Side-chain replacements in a minibinder against a DUF732 protein

The target is a DUF732 domain-containing protein from Pseudomonadota, and the sequence used here may represent one domain of it. Its binding site is largely helical, with adjoining loops, and mixes nonpolar side chains with charged ones.

Target sequence: MTFKRRVKEVMSKGLWMKRVPQRRVRASVLALAAALSLPLHAADMGDTDAQYAAVATLGESNGIALQCKYLDLVREMKQAVVAHAPKERSFGMAFDDATNRAFLAFAHENATCPTHATLAQQVGERIEGVARAFAAQ

The 70-residue starting binder has this sequence: MKNPSGLSTNPEKGLKLFKEELKKAKSQKEKEMVFYLFLNYLEFWSMYLGRPEEEYERTLEEMFEIFESV

Here is the predicted structure of the unmutated complex.
Amino acid sequence: MTFKRRVKEVMSKGLWMKRVPQRRVRASVLALAAALSLPLHAADMGDTDAQYAAVATLGESNGIALQCKYLDLVREMKQAVVAHAPKERSFGMAFDDATNRAFLAFAHENATCPTHATLAQQVGERIEGVARAFAAQ
Amino acid sequence: MKNPSGLSTNPEKGLKLFKEELKKAKSQKEKEMVFYLFLNYLEFWSMYLGRPEEEYERTLEEMFEIFESV
């Protein structure tokens, strides 16, 4: 069968085989590292709820993008979580749970895929939401 | 349906869930959708937690074997 070959073609188109240019992301990471040395994250507990909500909201868009085969958007959203969220399993699980829920709901309802442009705009806004939720406030 | 987070933290449990979901699929299209969902989970958690490339590749190969067996 050709399925394994088709999947490898999808993977070679950059879902996880390509390195992403990181000029702006690298600069932001350096600035974020300096900000993280500040001990005044006392609002982390209230901000933690907003952080989980932002990650879950992004995961909802990821489930739709995955169902519609907008693999460039799927990659972008995964990269955003990796870049902005601390390496804690709970944030990864929140993203994963929302992705799974949205993906299965979209398939179950046989919903019509949004256009790539429509979903890309929503994804951009939700990526900014994740970045904002994890920025020091 | 159950959250496939087992693939994210315990590959053996995740592969078991993957097989169970494949058996529920009623068409080749649905089988392929299940594969892509679990592939997304495997790739995400490999990136997020820094999983060794060999473990990722081995798990992916097992996913292909299970997919062909069901």

The binder initially meets the site mainly through its third helix, with further contacts from the fourth. However reasonable they seem, the structures and binding effects described here are computed predictions, not measurements. Each step makes one or more replacements in the template, meaning the best design so far, and is judged against it.

Step 1 introduces p.Asn40Ser in the third helix and is predicted to improve binding. Serine rests against target Leu66, as asparagine did. Elsewhere, binder Met1 gains contact with target Leu104, while binder Tyr36 loses contact with target Lys69. A smaller polar side chain may fit more easily here, but the contacts offer no clear explanation. Ser40 enters the template.

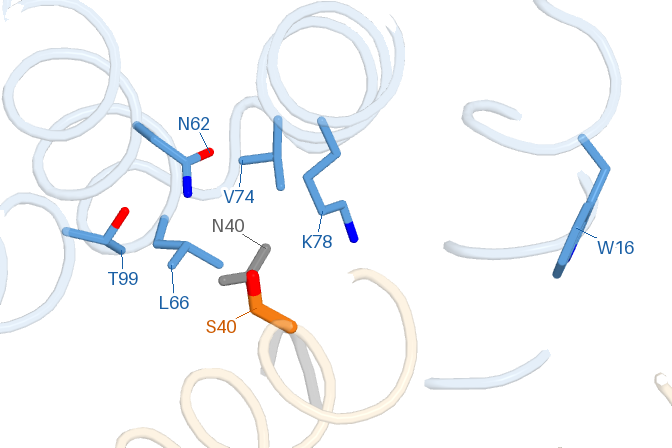
The p.Asn40Ser site near target Leu66, Val74 and Lys78, with the old side chain gray, the new one orange and target residues blue. Throughout, dashed lines are the polar contacts of just the one model drawn; the text counts only contacts that most of the models share.

Step 2 combines p.Tyr36Glu, p.Tyr41Ala and p.Trp45Tyr, all in the third helix, and yields a better predicted binder. Glu36 exchanges tyrosine's packing on target Phe3 and Val7 for a salt bridge with target Lys69. Ala41 gives up a hydrogen bond to target Asn100 and only grazes Asp96. Tyr45 covers less of the target than tryptophan did, but stays against Gly92 and Asp96. Meanwhile, binder Leu37 reaches target Asn100, and the backbone of binder Ser40 hydrogen-bonds to target Lys78. The new charge pair and reduced bulk may help the helix settle, although their contributions cannot be separated. All three replacements are carried forward.

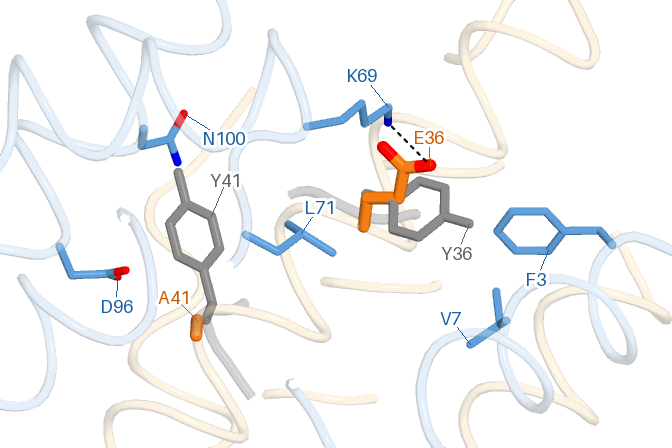
The p.Tyr36Glu and p.Tyr41Ala sites, with target Phe3, Val7, Lys69, Asp96 and Asn100.

In step 3, p.Glu43Ser is predicted to impair binding severely. Glu43, on the third helix, lies against target Trp16 and forms a salt bridge with Lys78. Serine is short and uncharged, and makes only glancing contact with either. Losing the charge pair is a likely cause. The template keeps Glu43.

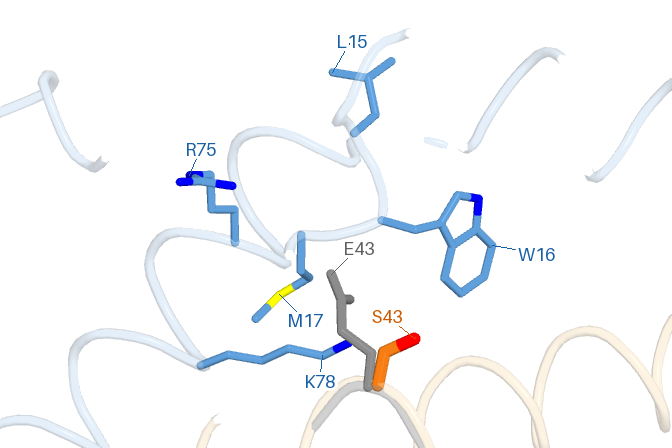
The p.Glu43Ser site among target Trp16, Met17, Arg75 and Lys78.

Step 4 makes p.Asn3Lys in the loop at the binder's amino terminus, a change predicted to be beneficial. Asparagine brushes target Met93, Asp96, Asp97 and Asn100, whereas lysine brushes only Met93 and Asp97. A positive charge could suit the nearby aspartates, but no salt bridge appears, and such faint contacts leave the gain unexplained. Lys3 joins the template.

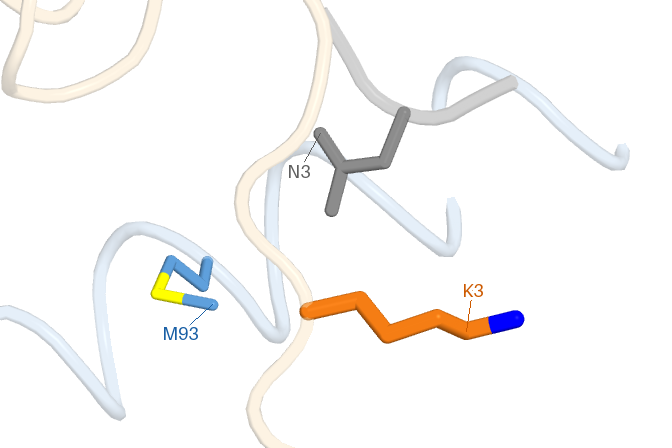
The p.Asn3Lys site near target Met93, with the old binder superimposed on the new pose.

With p.Tyr48Lys, step 5 produces a much poorer predicted binder. Tyr48, late in the third helix, packs against target Val81, Val82, Lys87, Glu88 and Gly92, and hydrogen-bonds to the backbone of Pro86 and Glu88. Lysine retains only the Gly92 contact. A flexible, charged chain seems a poor substitute for a ring that covers nonpolar surface while holding a hydroxyl against a loop. Tyr48 stays.

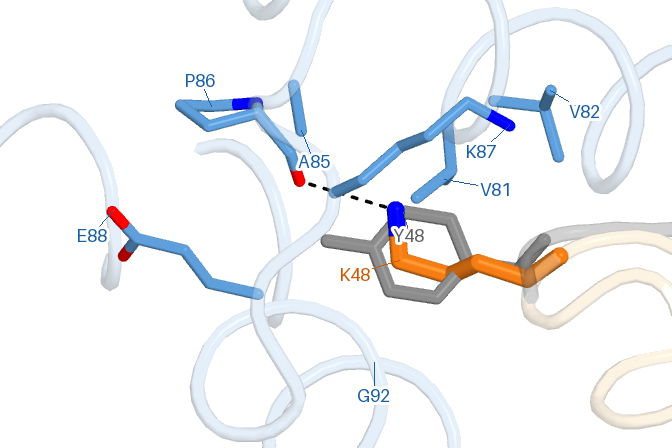
The p.Tyr48Lys site, with target Val81, Val82, Pro86, Lys87, Glu88 and Gly92.

Step 6 tests p.Glu43Arg, which is predicted to be strongly deleterious. In the current template, Glu43 pairs with target Arg75 as well as Lys78. Arginine would bring a positive charge to these positive side chains, so repulsion is a reasonable inference. The variant cannot be placed reliably on the target, however, and its contacts are unknown. It is discarded.

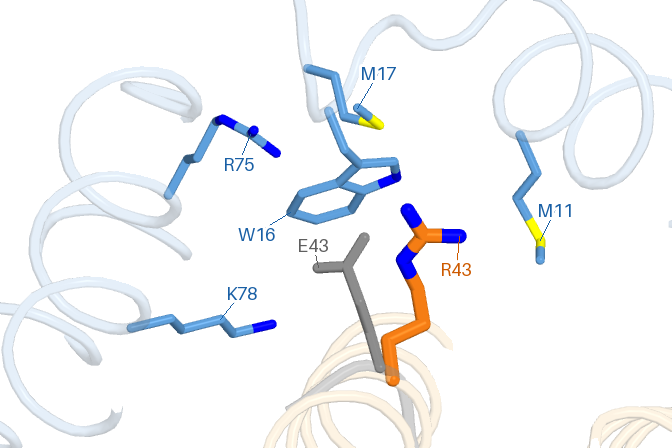
The p.Glu43Arg site, with target Trp16, Arg75 and Lys78.

In step 7, p.Leu37Tyr is predicted to impair binding greatly. Leu37, on the third helix, sits against target Asn100 and Phe103. Tyrosine touches Thr99 and Asn100 but loses Phe103, and binder Met33 parts from target Ala107. The longer, more polar side chain probably disturbs a nonpolar fit that leucine satisfies. Leu37 is retained.

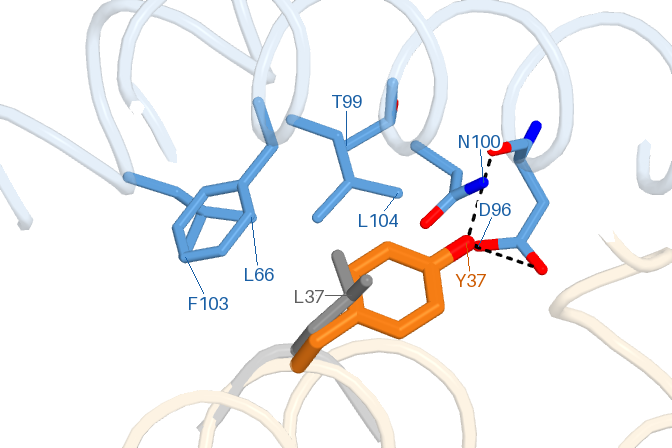
The p.Leu37Tyr site beside target Thr99, Asn100 and Phe103.

Step 8 brings together p.Lys3Asn, p.Leu7Met and p.Phe44Leu, and the result is a far poorer predicted binder. The first undoes step 4, and the second alters a first-helix position with no consistent target contact. The third removes a ring that nestles among target Lys78, Val81, Gly92 and Phe95. Phe44 has the most contact to lose, but no dependable binding arrangement emerges, and this step alone cannot assign the cause. The template is unchanged.

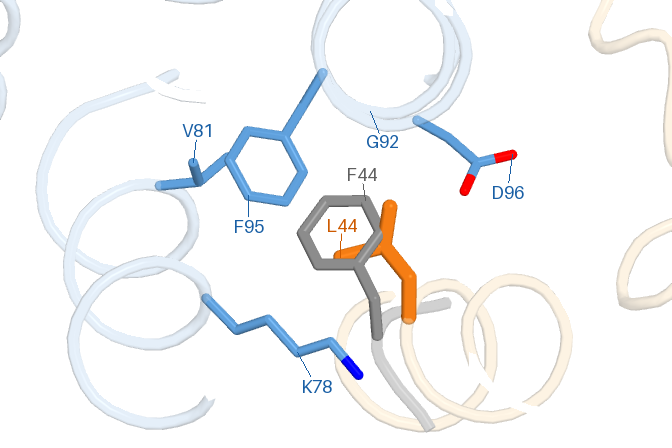
The p.Phe44Leu site, with target Lys78, Val81, Gly92 and Phe95.

The third-helix replacements of step 9, p.Leu39Ile, p.Ala41His and p.Phe44Tyr, are together predicted to be highly deleterious. In the template, Leu39 only skims target Val7, and Ala41 skims Asp96. Histidine restores bulk at position 41, while tyrosine adds a hydroxyl to the closely packed ring at 44. Either might crowd the interface, but the variant's position on the target is too uncertain to tell. None is kept.

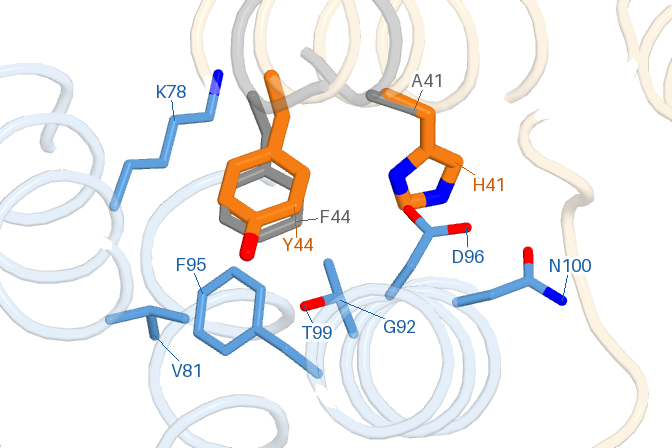
The p.Phe44Tyr and p.Ala41His sites, with target Lys78, Val81, Phe95, Asp96 and Asn100.

Step 10 combines p.Lys3Asn, p.Ser40Asn and p.Phe44Leu and is predicted to impair binding sharply. Asn3 lies against target Asp97, and Asn40 preserves serine's contact with target Leu66 and its hydrogen bonds to Lys78. Leu44 still meets target Lys78, Gly92 and Phe95 but no longer reaches Val81. Binder Tyr45 also loses its packing on target Asp96, although binder Ser46 and Tyr56 gain contact with target Trp16. Incomplete filling at position 44 may matter, but two earlier gains are reversed at the same time. The template stands.

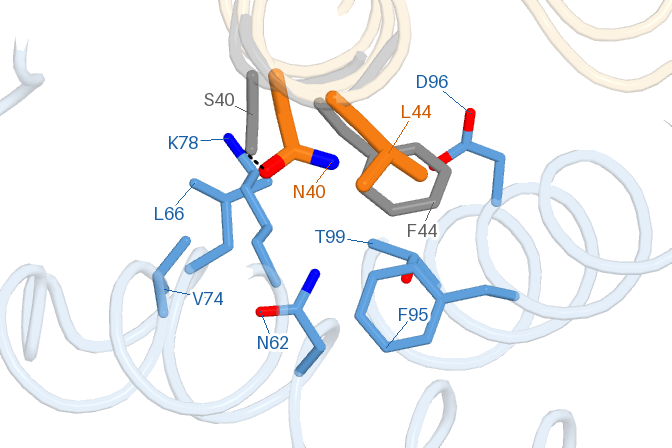
The p.Ser40Asn and p.Phe44Leu sites, with target Leu66, Lys78 and Phe95.

Step 11 makes p.Phe44Leu alone and gives a much poorer predicted binder. The ring's packing among target Lys78, Val81, Gly92 and Phe95 is replaced by no trustworthy arrangement. This replacement is thus sufficient for a large loss, and could account for steps 8 and 10. Because leucine is also nonpolar, the size and flat shape of phenylalanine appear to matter. Phe44 remains.

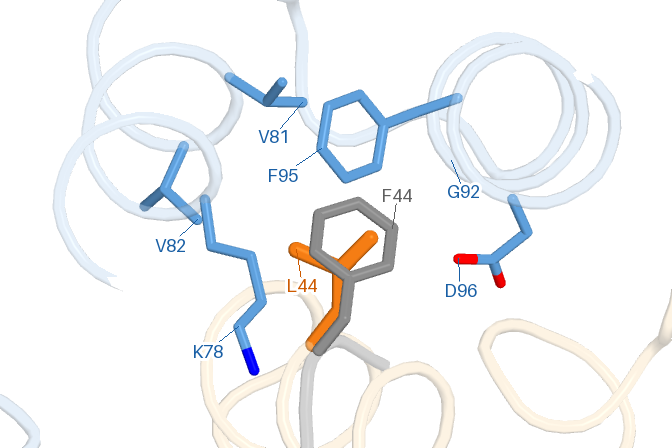
The p.Phe44Leu site, surrounded by target Lys78, Val81, Val82, Gly92 and Phe95.

In step 12, p.Tyr48Glu is predicted to be deleterious. Glutamate makes only marginal contact with target Val82, Lys87 and Gly92, and tyrosine's hydrogen bonds to the loop backbone disappear. The loss is smaller than with lysine, perhaps because a negative charge is better tolerated near target Lys87. Since both charges fare worse, the missing ring and hydroxyl are the likely common cause. The template keeps Tyr48.

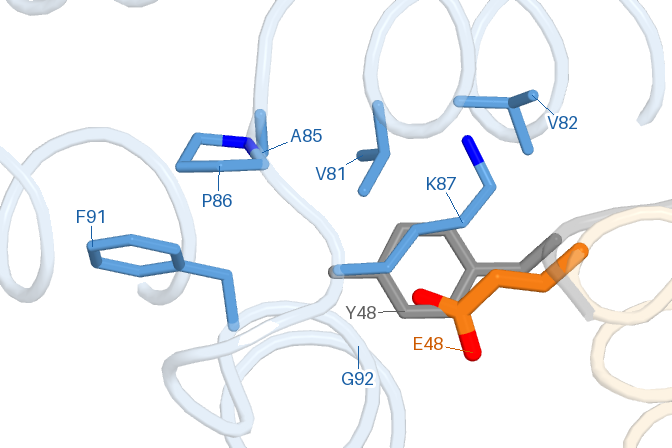
The p.Tyr48Glu site, with target Val82, Pro86, Lys87 and Gly92.

Step 13 introduces p.Glu43Asp, which is predicted to impair binding severely. Aspartate preserves the salt bridge to target Lys78 but not that to Arg75. It is one methylene shorter than glutamate and generally less favorable in a helix. Taken with the serine and arginine variants, this suggests that position 43 needs reach as well as negative charge. Glu43 is kept.

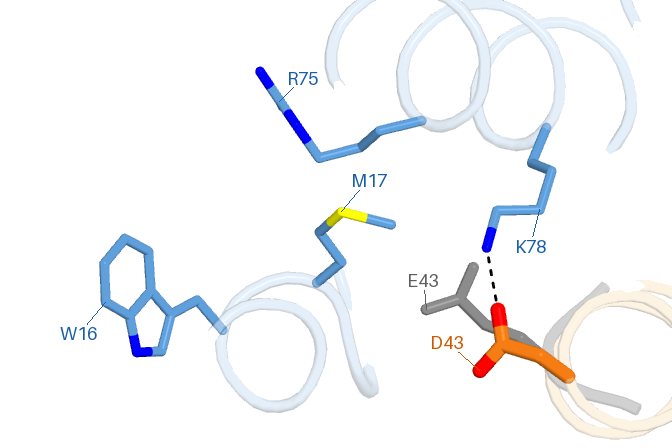
The p.Glu43Asp site near target Arg75 and Lys78.

Step 14 joins p.Lys2Ile, p.Ser8Leu, p.Thr9Glu and p.Ser46Thr to give a better predicted binder. Positions 2, 8 and 46 previously made no lasting contact. Now Ile2, in the amino-terminal loop, meets target Leu104; Leu8, in the first helix, lies on target Arg89 and Met93; and Thr46, in the third, touches target Met17. Glu9 gives up threonine's hydrogen bond to target Arg89, and binder Tyr45 leaves target Gly92. Added nonpolar contact at the edges plausibly outweighs these losses, though no single replacement can be credited. All four pass into the template.

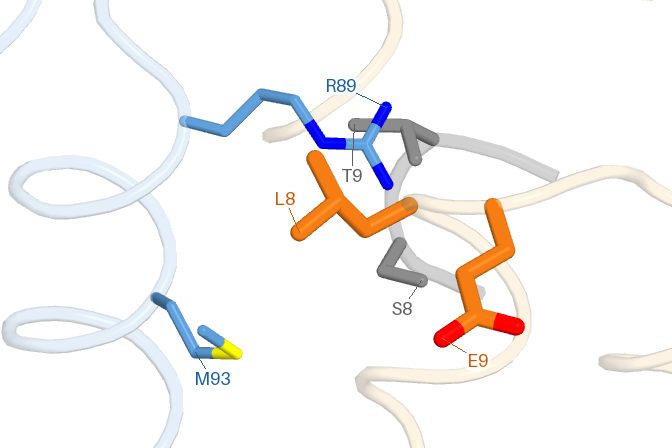
The p.Ser8Leu and p.Thr9Glu sites beside target Arg89 and Met93.

In step 15, p.Glu36Tyr, p.Glu53Trp and p.Tyr56Val together are predicted to be strongly deleterious. Tyr36 regains target Val7 but forfeits the salt bridge to Lys69. In the fourth helix, Trp53 gains contact with target Trp16, while Val56 loses tyrosine's packing on target Met11 and Met17. Binder Leu8 and Thr46 also lose their respective contacts with target Arg89 and Met17. The gains, including a salt bridge from binder Glu61 to target Lys4, apparently do not compensate, but the replacements cannot be judged individually. The set is dropped.

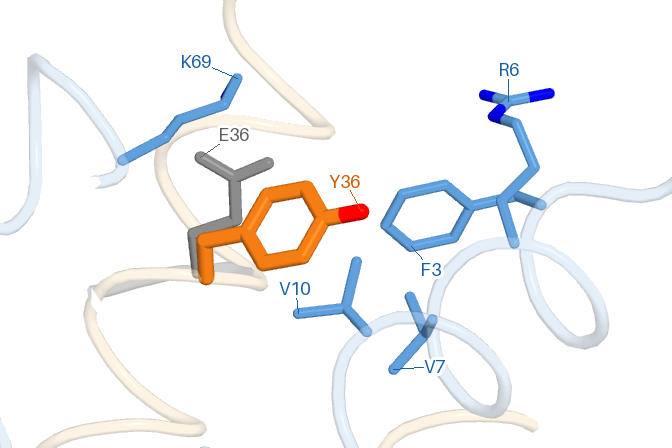
The p.Glu36Tyr site, with target Phe3, Val7 and Lys69.

Step 16 applies p.Ser5Gly, p.Met33Gln and p.Phe44Tyr, producing a far poorer predicted binder. Gly5 loses serine's contact with target Met93 and its backbone hydrogen bond to Asp96, and glycine may also loosen the first helix. Gln33 keeps target Phe103 but loses Ala107. Tyr44 preserves the ring's contacts and adds a hydrogen bond to the backbone of target Gly92. Both designs containing Tyr44 fare badly, yet each carries other changes, so the hydroxyl's own effect is unresolved. The template is again retained.

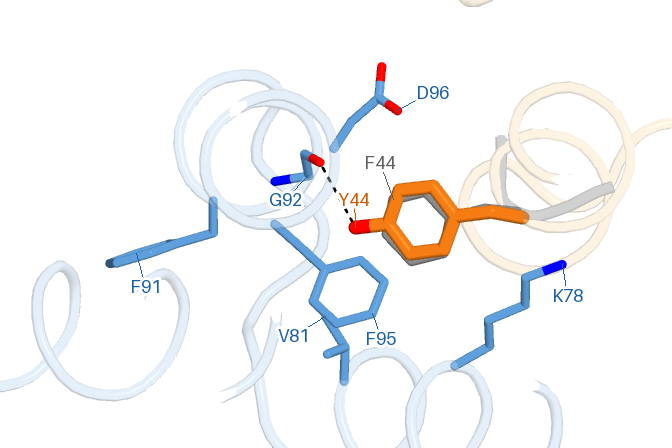
The p.Phe44Tyr site, with target Lys78, Val81, Gly92 and Phe95.

The best design overall comes from step 14 and includes the replacements of steps 1, 2 and 4. It is a far better predicted binder than the starting design, and its interface is modelled with confidence.

Final sequence: MIKPSGLLENPEKGLKLFKEELKKAKSQKEKEMVFELFLSALEFYTMYLGRPEEEYERTLEEMFEIFESV

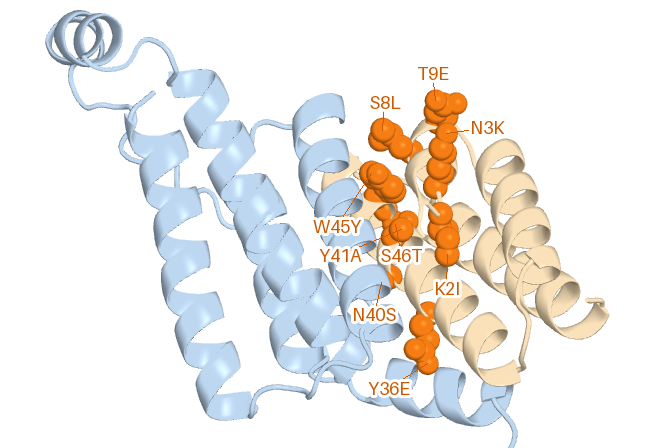
The final complex, with the target pale blue, the binder pale orange and side chains that differ from the start shown as orange spheres.

For this target, the predictions favor an interface built around the binder's third helix. Position 43 wants glutamate, reaching toward target Lys78 and Arg75. Position 44 wants phenylalanine against target Val81, Gly92 and Phe95. Position 48 wants tyrosine, covering target Val81 and Val82 and bonding to the backbone of Pro86 and Glu88. Leucine suits position 37, beside target Phe103, and serine at 40 and lysine at 3 are preferred to asparagine. Grouped replacements give less direct support to glutamate at 36 facing target Lys69, smaller side chains at 41 and 45, and nonpolar contact from positions 2, 8 and 46. The predictions argue against shortening Glu43 or reversing its charge, exchanging the ring at 44 for leucine, placing a charged residue at 48, or enlarging Leu37 to tyrosine.